Engineer: The target is a pentatricopeptide repeat-containing protein from Trifolium pratense: MHHRKIIPNVVTYSSLIDGLRKSGRIEKALELVNEMHHRKIIPNVVTYSSLIDGLCKLGRIEYALELVNEMRCSKIIPGVLTYNSILDALFKNHRVDEAIALLTKIIEKGILPNMHTYTILINGLCKCGRLEDARKVFEDLLVKGYGLNVYTYTAMIKGFCNEGLFDEALTMLSKMETNGCIPNDKTYETIIPSLFEKGENDKSEKLVHEMIERGLLYDQN

The starting design is a 65-residue minibinder: MPSKKAFRRLRNKLKEAMAKKEKKMKEEGGEDSEEYKEQKKHFTSLFELLEEAIDDDDDDDDDDD

Predicted structure:
């Protein structure tokens, strides 16, 4: 057996790598990718994307970026889903300027952001205190006719609440309804405790009444 | 769309926020300020409002407490 040159093909490597990743053995999966390169076998796009997402979820962004570079060097073009994983990881690790630079670069290369990309961007900007930038992106999407959802509105509301801008949070709540997006459980659970903690008692009480009224109307058959 | 589960989650979040304010009050001086007393009154009002909205003739197994 050891004297026979049996070289695993790309399918065999991909299956082993996927199994190792799913079992939580990401380091061993990465070792197999390195072995593939030593044997001049190029991983396919599915293998790369799976590993990159796994690394991003573990916060291992430098390894994820190395794999993106390997994809590019092998002339495999990463898709928007792969970049979304990296962008989300960058924001979650407080690397905001890198995330914005990456997003700008992928747009310049003709990779079109999707609505999930913009949700990641708005959430990240809000969490890092760059609320005015998040607002600009949000307003630009509205002008372009994007169908913003309850999660995007709730992210903006949370951003305003975190900065103590409660009039703006309430305006955003009203705007979501005007634009046909009905506040949900998450929306109320985001704004009401923040108003309460800040001592905005009249506003918090008004919204509790509104939440209850809507809940009772929807629960009645 | 708000639900009775959402009312329970909000009630619990308000309980946590009030507990945090109480803990902070004890650490800073152990005295009840007028601001804290007013906030506790407001908490009690919101808590009772949510409890009324949760309460019905159905099974109490839905209680998060």
């Amino acid at each position: 057996m050891h004297h026979r040159k049996i070289i695993p093909n790309v399918v065999t490597y991909s299956s082993l790598i996927d199994g190792l990743r799913k079992s939580g053995r990401i380091e061993k999966a990465l070792e197999l990718v390195n072995e593939m390169h030593h044997r001049k076998i190029i991983p396919n796009v599915v293998t790369y994307s799976s590993l990159i997402d796994g690394l991003c979820k573990l916060g291992r962004i430098e390894y994820a970026l190395e794999l993106v570079n390997e994809m590019r060097c092998s002339k495999i073009i990463p898709g928007v889903l792969t970049y979304n994983s990296i962008l989300d990881a960058l924001f979650k690790n407080h690397r905001v300027d890198e995330a914005i630079a990456l997003l700008t670069k992928i747009i310049e290369k003709g990779i079109l952001p999707n609505m999930h990309t913009y949700t990641i961007l708005i959430n990240g900007l809000c969490k890092c205190g760059r609320l005015e930038d998040a607002r600009k992106v949000f307003e630009d999407l509205l002008v372009k006719g994007y169908g913003l959802n309850v999660y995007t509105y709730t992210a903006m509301i949370k951003g305003f609440c975190n900065e103590g801008l409660f009039d703006e949070a309430l305006t955003m709540l009203s705007k979501m309804e005007t634009n046909g997006c009905i506040p949900n459980d998450k929306t109320y659970e985001t704004i009401i405790p923040s108003l309460f903690e800040k001592g905005e008692n009249d506003k918090s009480e008004k919204l509790v009444h509104e939440m209850i009224e809507r809940g009772l109307l929807y629960d009645q058959n | 769309m708000p639900s009775k589960k959402a009312f329970r989650r909000l009630r619990n979040k308000l309980k946590e926020a009030m507990a945090k304010k109480e803990k902070k009050m004890k650490e800073e001086g152990g005295e009840d300020s007028e601001e804290y007393k007013e906030q506790k009154k407001h908490f009690t009002s919101l808590f009772e409002l949510l409890e009324e909205a949760i309460d019905d003739d159905d099974d109490d197994d839905d209680d998060d407490d």

Where do they meet?

Analyst: On a helical surface of the target, where nonpolar Ile192, Pro193, Phe196, Val208, Met211 and Ile212 lie among acidic residues. The binder's first helix supplies Phe7, Leu10 and Leu14, and its second Phe43, Leu46, Leu49 and Leu50. Every residue numbered above 65 is the target's. All structures and outcomes here are computed predictions, with no binding measured.

Engineer: I'm planning to introduce A17M+A53L. What happens to binding?

Analyst: Predicted binding decreases. Met17 adds Pro193 to alanine's contacts with Phe196 and Glu197, while Leu53 still meets only Ile212. Elsewhere, Lys13 loses its salt bridge to Glu189 and His42 rearranges its contacts. Neither mutation can be singled out, and the starting design stays.

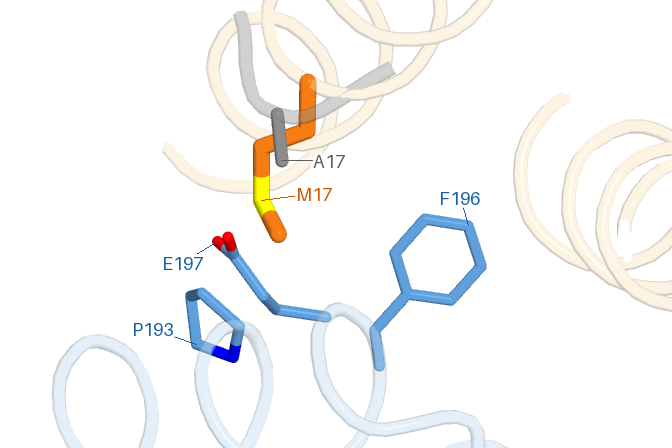
A17M beside target Pro193, Phe196 and Glu197, with the old side chain gray, the new one orange and the target's residues blue. Dashes in these pictures mark polar contacts in a single prediction; a bond that most other predictions lack is treated as absent in the text.

Engineer: After L46M, how well does this binder bind?

Analyst: Better than before, by prediction. Met46, on the second helix, keeps leucine's contacts with Phe196, Glu205 and Val208 and also reaches Ser204. Its longer, flexible chain may fit this partly polar spot more comfortably. Nearby, His42 trades several contacts for a hydrogen bond to Asp202. This becomes the best design so far.

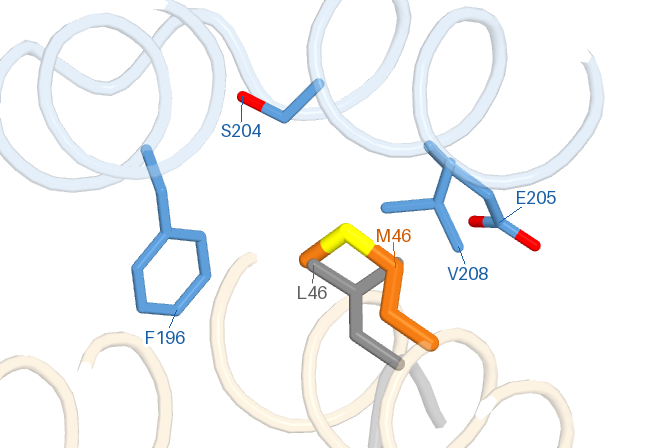
L46M with target Phe196, Ser204, Glu205 and Val208.

Engineer: What does F7Y+A17L do to binding?

Analyst: It strengthens predicted binding. Tyr7 lies against Met211 and Ile212, as phenylalanine does, and Leu17 covers Pro193 as well as Phe196 and Glu197. Extra nonpolar burial may help, but methionine at 17 also reaches Pro193 in a variant that fares worse, so the credit stays with the pair. Both join Met46 in the best design so far.

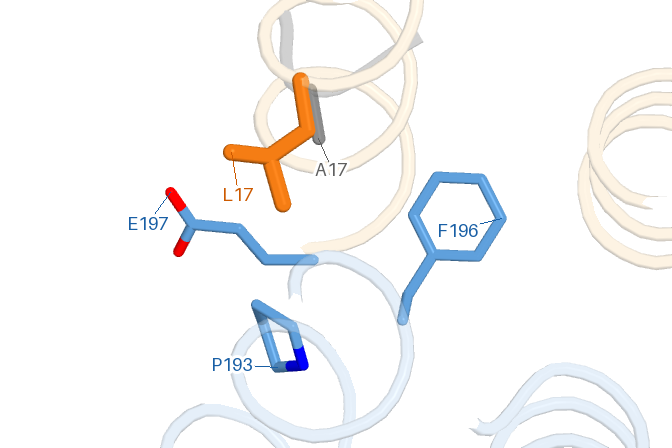
A17L with target Pro193, Phe196 and Glu197.

Engineer: I'm planning L10R+H42G next. What happens?

Analyst: Predicted binding drops sharply, and the binder shifts position. Arg10 abandons leucine's contacts with Ile192, Pro193 and Met211 for a salt bridge to Asp185. Gly42 gives up histidine's hydrogen bonds to Asp202 and Glu205, and Tyr7 leaves Met211 and Ile212. A charge probably suits leucine's greasy seat poorly, though glycine may also loosen the second helix.

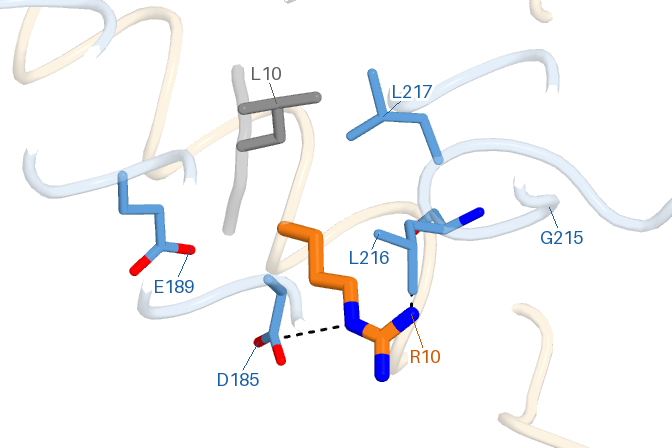
L10R, with the old binder laid onto the new pose, and target Asp185, Glu189, Gly215, Leu216 and Leu217.

Engineer: How well does it bind after Y7V+H42F?

Analyst: Much less well than the best design so far, the model predicts. Little Val7 only grazes Met211, where tyrosine covers both Met211 and Ile212. Phe42 rests on Phe196, Asn201 and Glu205 but cannot make histidine's hydrogen bonds. This variant alone cannot say which loss matters.

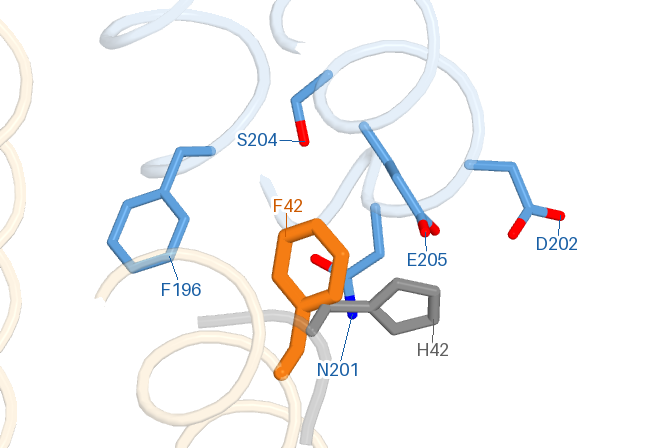
H42F with target Phe196, Asn201, Asp202, Ser204 and Glu205.

Engineer: What does L14Q+L17F do?

Analyst: It weakens predicted binding. Gln14 still touches Phe196, but puts a polar amide against that ring. Phe17 keeps Phe196 and Glu197 yet misses Pro193, and Lys21 loses its hold on Glu197. Polarity or bulk could be responsible, and both leucines stay.

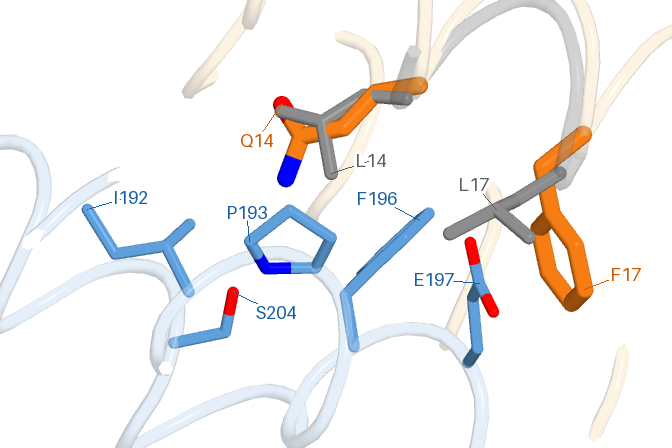
L17F and L14Q with target Ile192, Pro193, Phe196, Glu197 and Ser204.

Engineer: Suppose I introduce P2I+H42F. What happens to binding?

Analyst: Predicted binding stays put. Pro2, at the start of the first helix, hardly meets Asp185, whereas Ile2 reaches Asn184, Tyr188, Met211 and Gly215. Phe42 sits against Asn201, Asp202 and Glu205 without hydrogen bonds. A gain could be masking a loss, or both could be neutral. Neither is kept.

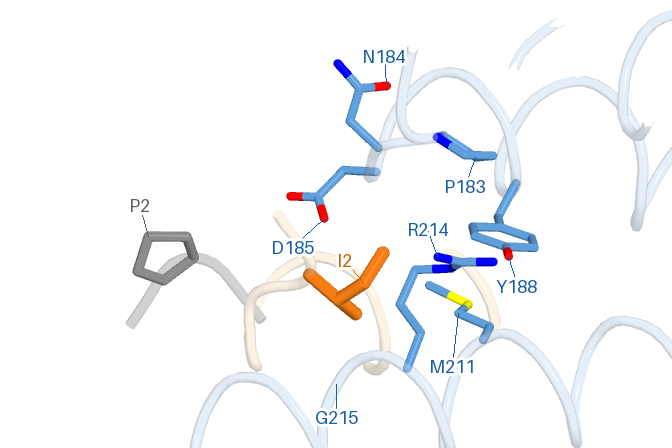
P2I, with the old binder laid onto the new pose, and target Pro183, Asn184, Asp185, Tyr188, Met211, Arg214 and Gly215.

Engineer: And after H42F alone?

Analyst: It is expected to bind about as well as before, so His42 stays. The ring keeps contact with Asn201 and Asp202 and rests on Glu205, suggesting that histidine's hydrogen bonds are dispensable when another ring fills the space. That points to Val7 as the likelier cause of the large drop with Y7V+H42F.

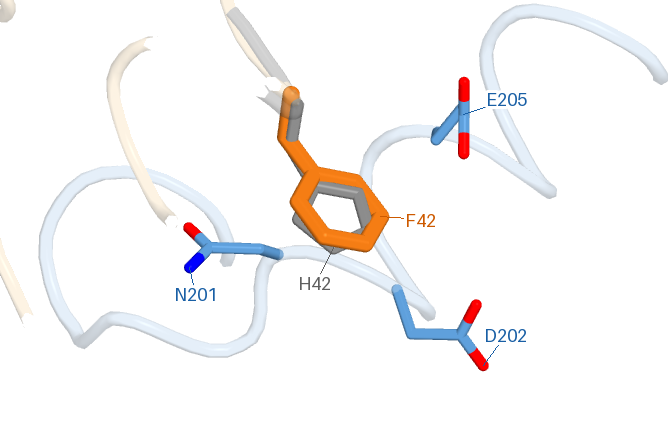
H42F with target Asn201, Asp202 and Glu205.

Engineer: What does K21L+L49M do to binding?

Analyst: Nothing notable; predicted binding holds steady. Leu21 loses lysine's hydrogen bond to the Glu197 backbone and finds no lasting partner. Met49 adds Glu205 to leucine's contacts with Val208 and His209. Either both positions are tolerant or the effects cancel, and the pair is not carried forward.

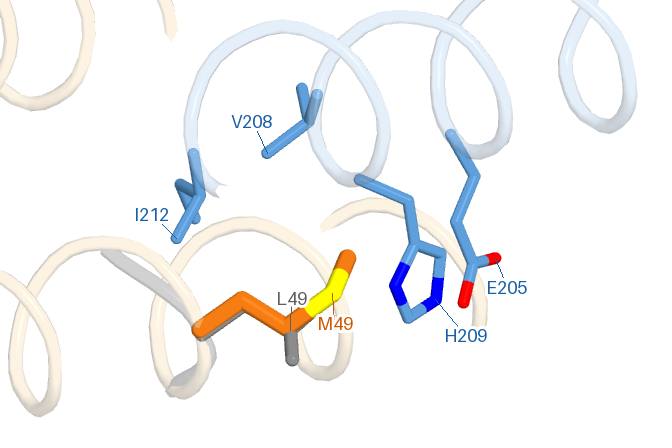
L49M with target Glu205, Val208, His209 and Ile212.

Engineer: I'm planning to introduce L17M+L50V. What happens?

Analyst: Binding is predicted to decrease. Met17 touches the same Pro193, Phe196 and Glu197 as leucine, but Val50 merely brushes Val208 and Ile212, where Leu50 sits firmly on Val208. Shortening that side chain is a plausible cause, although both variants containing Met17 fare worse, so it remains a suspect too.

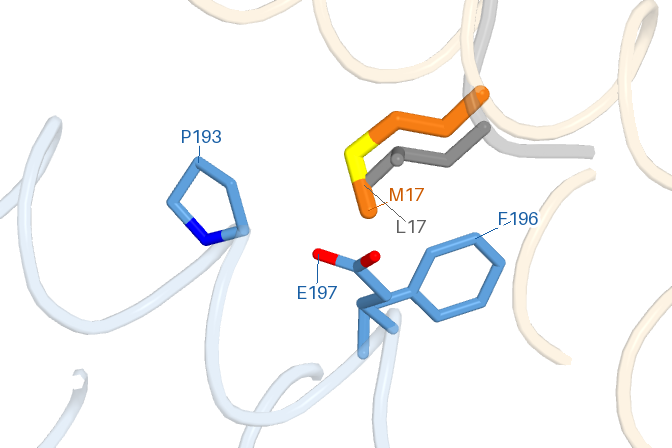
L17M with target Pro193, Phe196 and Glu197.

Engineer: After R9A+F43I, how well does it bind?

Analyst: Less well, according to the prediction. Ala9 cannot keep arginine's salt bridge to Glu189. Ile43 still meets Phe196, though without an aromatic ring, and Leu10 slips off Met211. The lost charge pair, the altered packing or both may account for it.

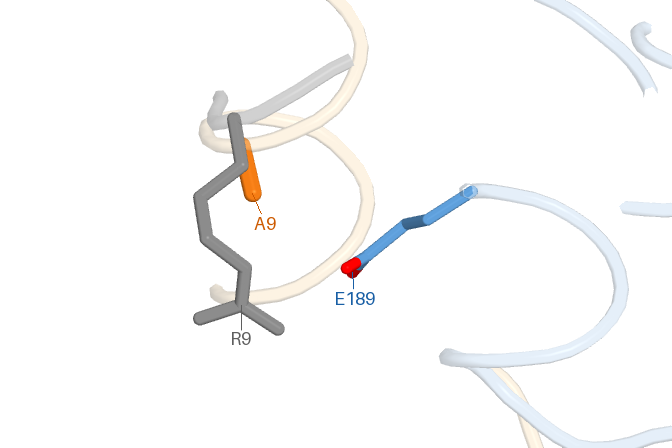
R9A with target Glu189.

Engineer: What does S45K do?

Analyst: It leaves predicted binding about where it is. Ser45, on the second helix, hydrogen-bonds to Glu205. Lys45 lies against that residue but forms no salt bridge, so the opposite charge seems to buy nothing. Serine stays.

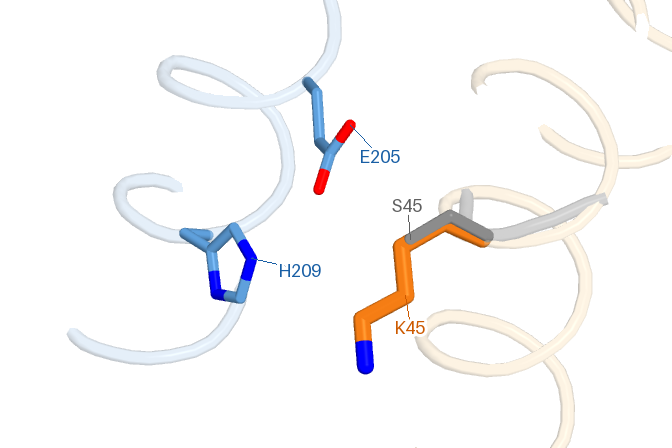
S45K with target Glu205 and His209.

Engineer: If I introduce L49I, what happens to binding?

Analyst: The model predicts essentially no change. Ile49 keeps His209 and exchanges Val208 for Ile212. One nonpolar contact replaces another, which looks like an even trade, and Leu49 remains.

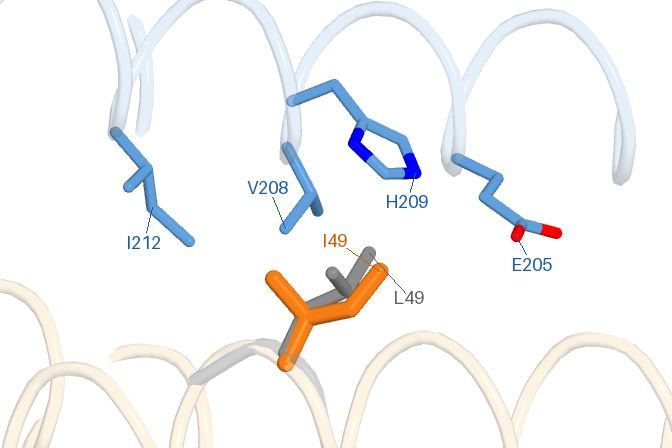
L49I with target Glu205, Val208, His209 and Ile212.

Engineer: How well does it bind after L10Y+E38Y?

Analyst: Far less well, by prediction, and the model cannot place the binder reliably, so there are no new contacts to interpret. Tyr38 removes a negative charge near Asp202, which ought to ease repulsion. I suspect Tyr10 is too bulky for leucine's place among Ile192, Pro193 and Met211, but the mutations are not separated.

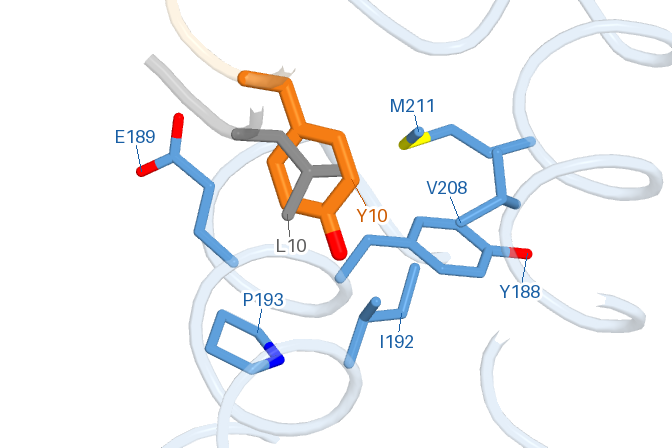
L10Y with target Tyr188, Glu189, Ile192, Pro193, Val208 and Met211.

Engineer: What does P2I do on its own?

Analyst: Predicted binding holds steady. Ile2 spreads across Asn184, Asp185, Tyr188, Met211, Gly215 and Tyr218, far beyond proline's glancing contact, and Arg9 gains a salt bridge to Asp185. The contacts don't explain why this brings no benefit. Pro2 stays.

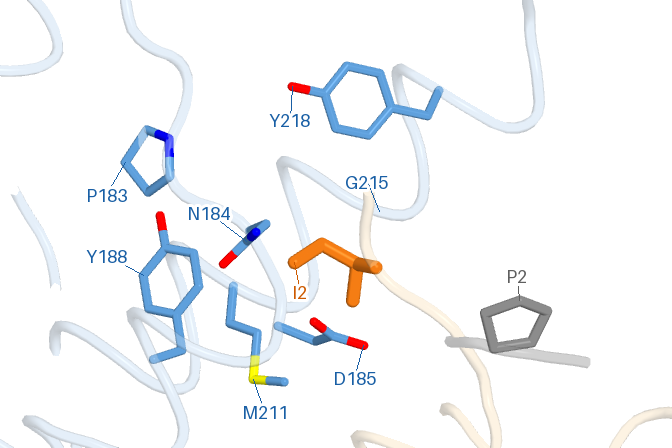
P2I, with the old binder laid onto the new pose, and target Pro183, Asn184, Asp185, Tyr188, Met211, Gly215 and Tyr218.

Engineer: Which design comes out best overall?

Analyst: The one carrying F7Y+A17L+L46M, predicted to bind far better than the start, with a confidently modelled interface: MPSKKAYRRLRNKLKELMAKKEKKMKEEGGEDSEEYKEQKKHFTSMFELLEEAIDDDDDDDDDDD

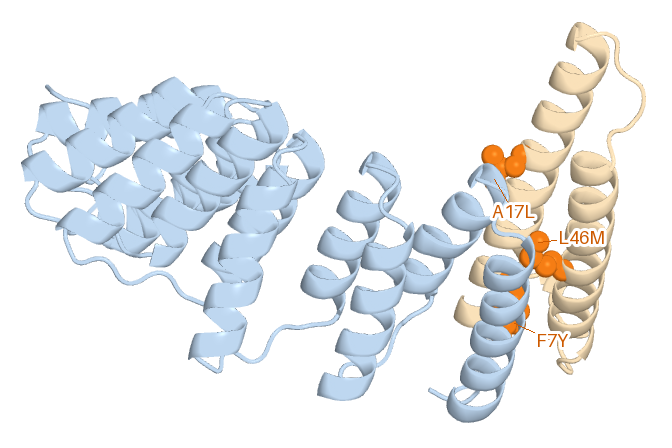
The whole final complex, with the target pale blue, the binder pale orange and the side chains that differ from the start as orange spheres.

Engineer: So what does this target want from a binder?

Analyst: The predictions favor nonpolar coverage from both helices. Around the target's Phe196, that means Leu14, Leu17, Phe43 and flexible Met46. Leu10 fits among Ile192, Pro193 and Met211, an aromatic ring at 7 covers Met211 and Ile212, and Leu50 rests on Val208. At the acidic edge, Arg9 pairs with Glu189. Several of these preferences are inferred from paired mutations.

Positions 2, 45 and 49 accept the replacements tried, and 42 takes either histidine or phenylalanine, but extra contacts there bring no predicted gain. The changes to avoid most are those in the variants that fall furthest: charge or bulk at 10, a small side chain at 7, and possibly glycine at 42. More tentatively, the predictions argue against a polar residue at 14, methionine or phenylalanine at 17, shrinking 43 or 50, and removing the charge at 9.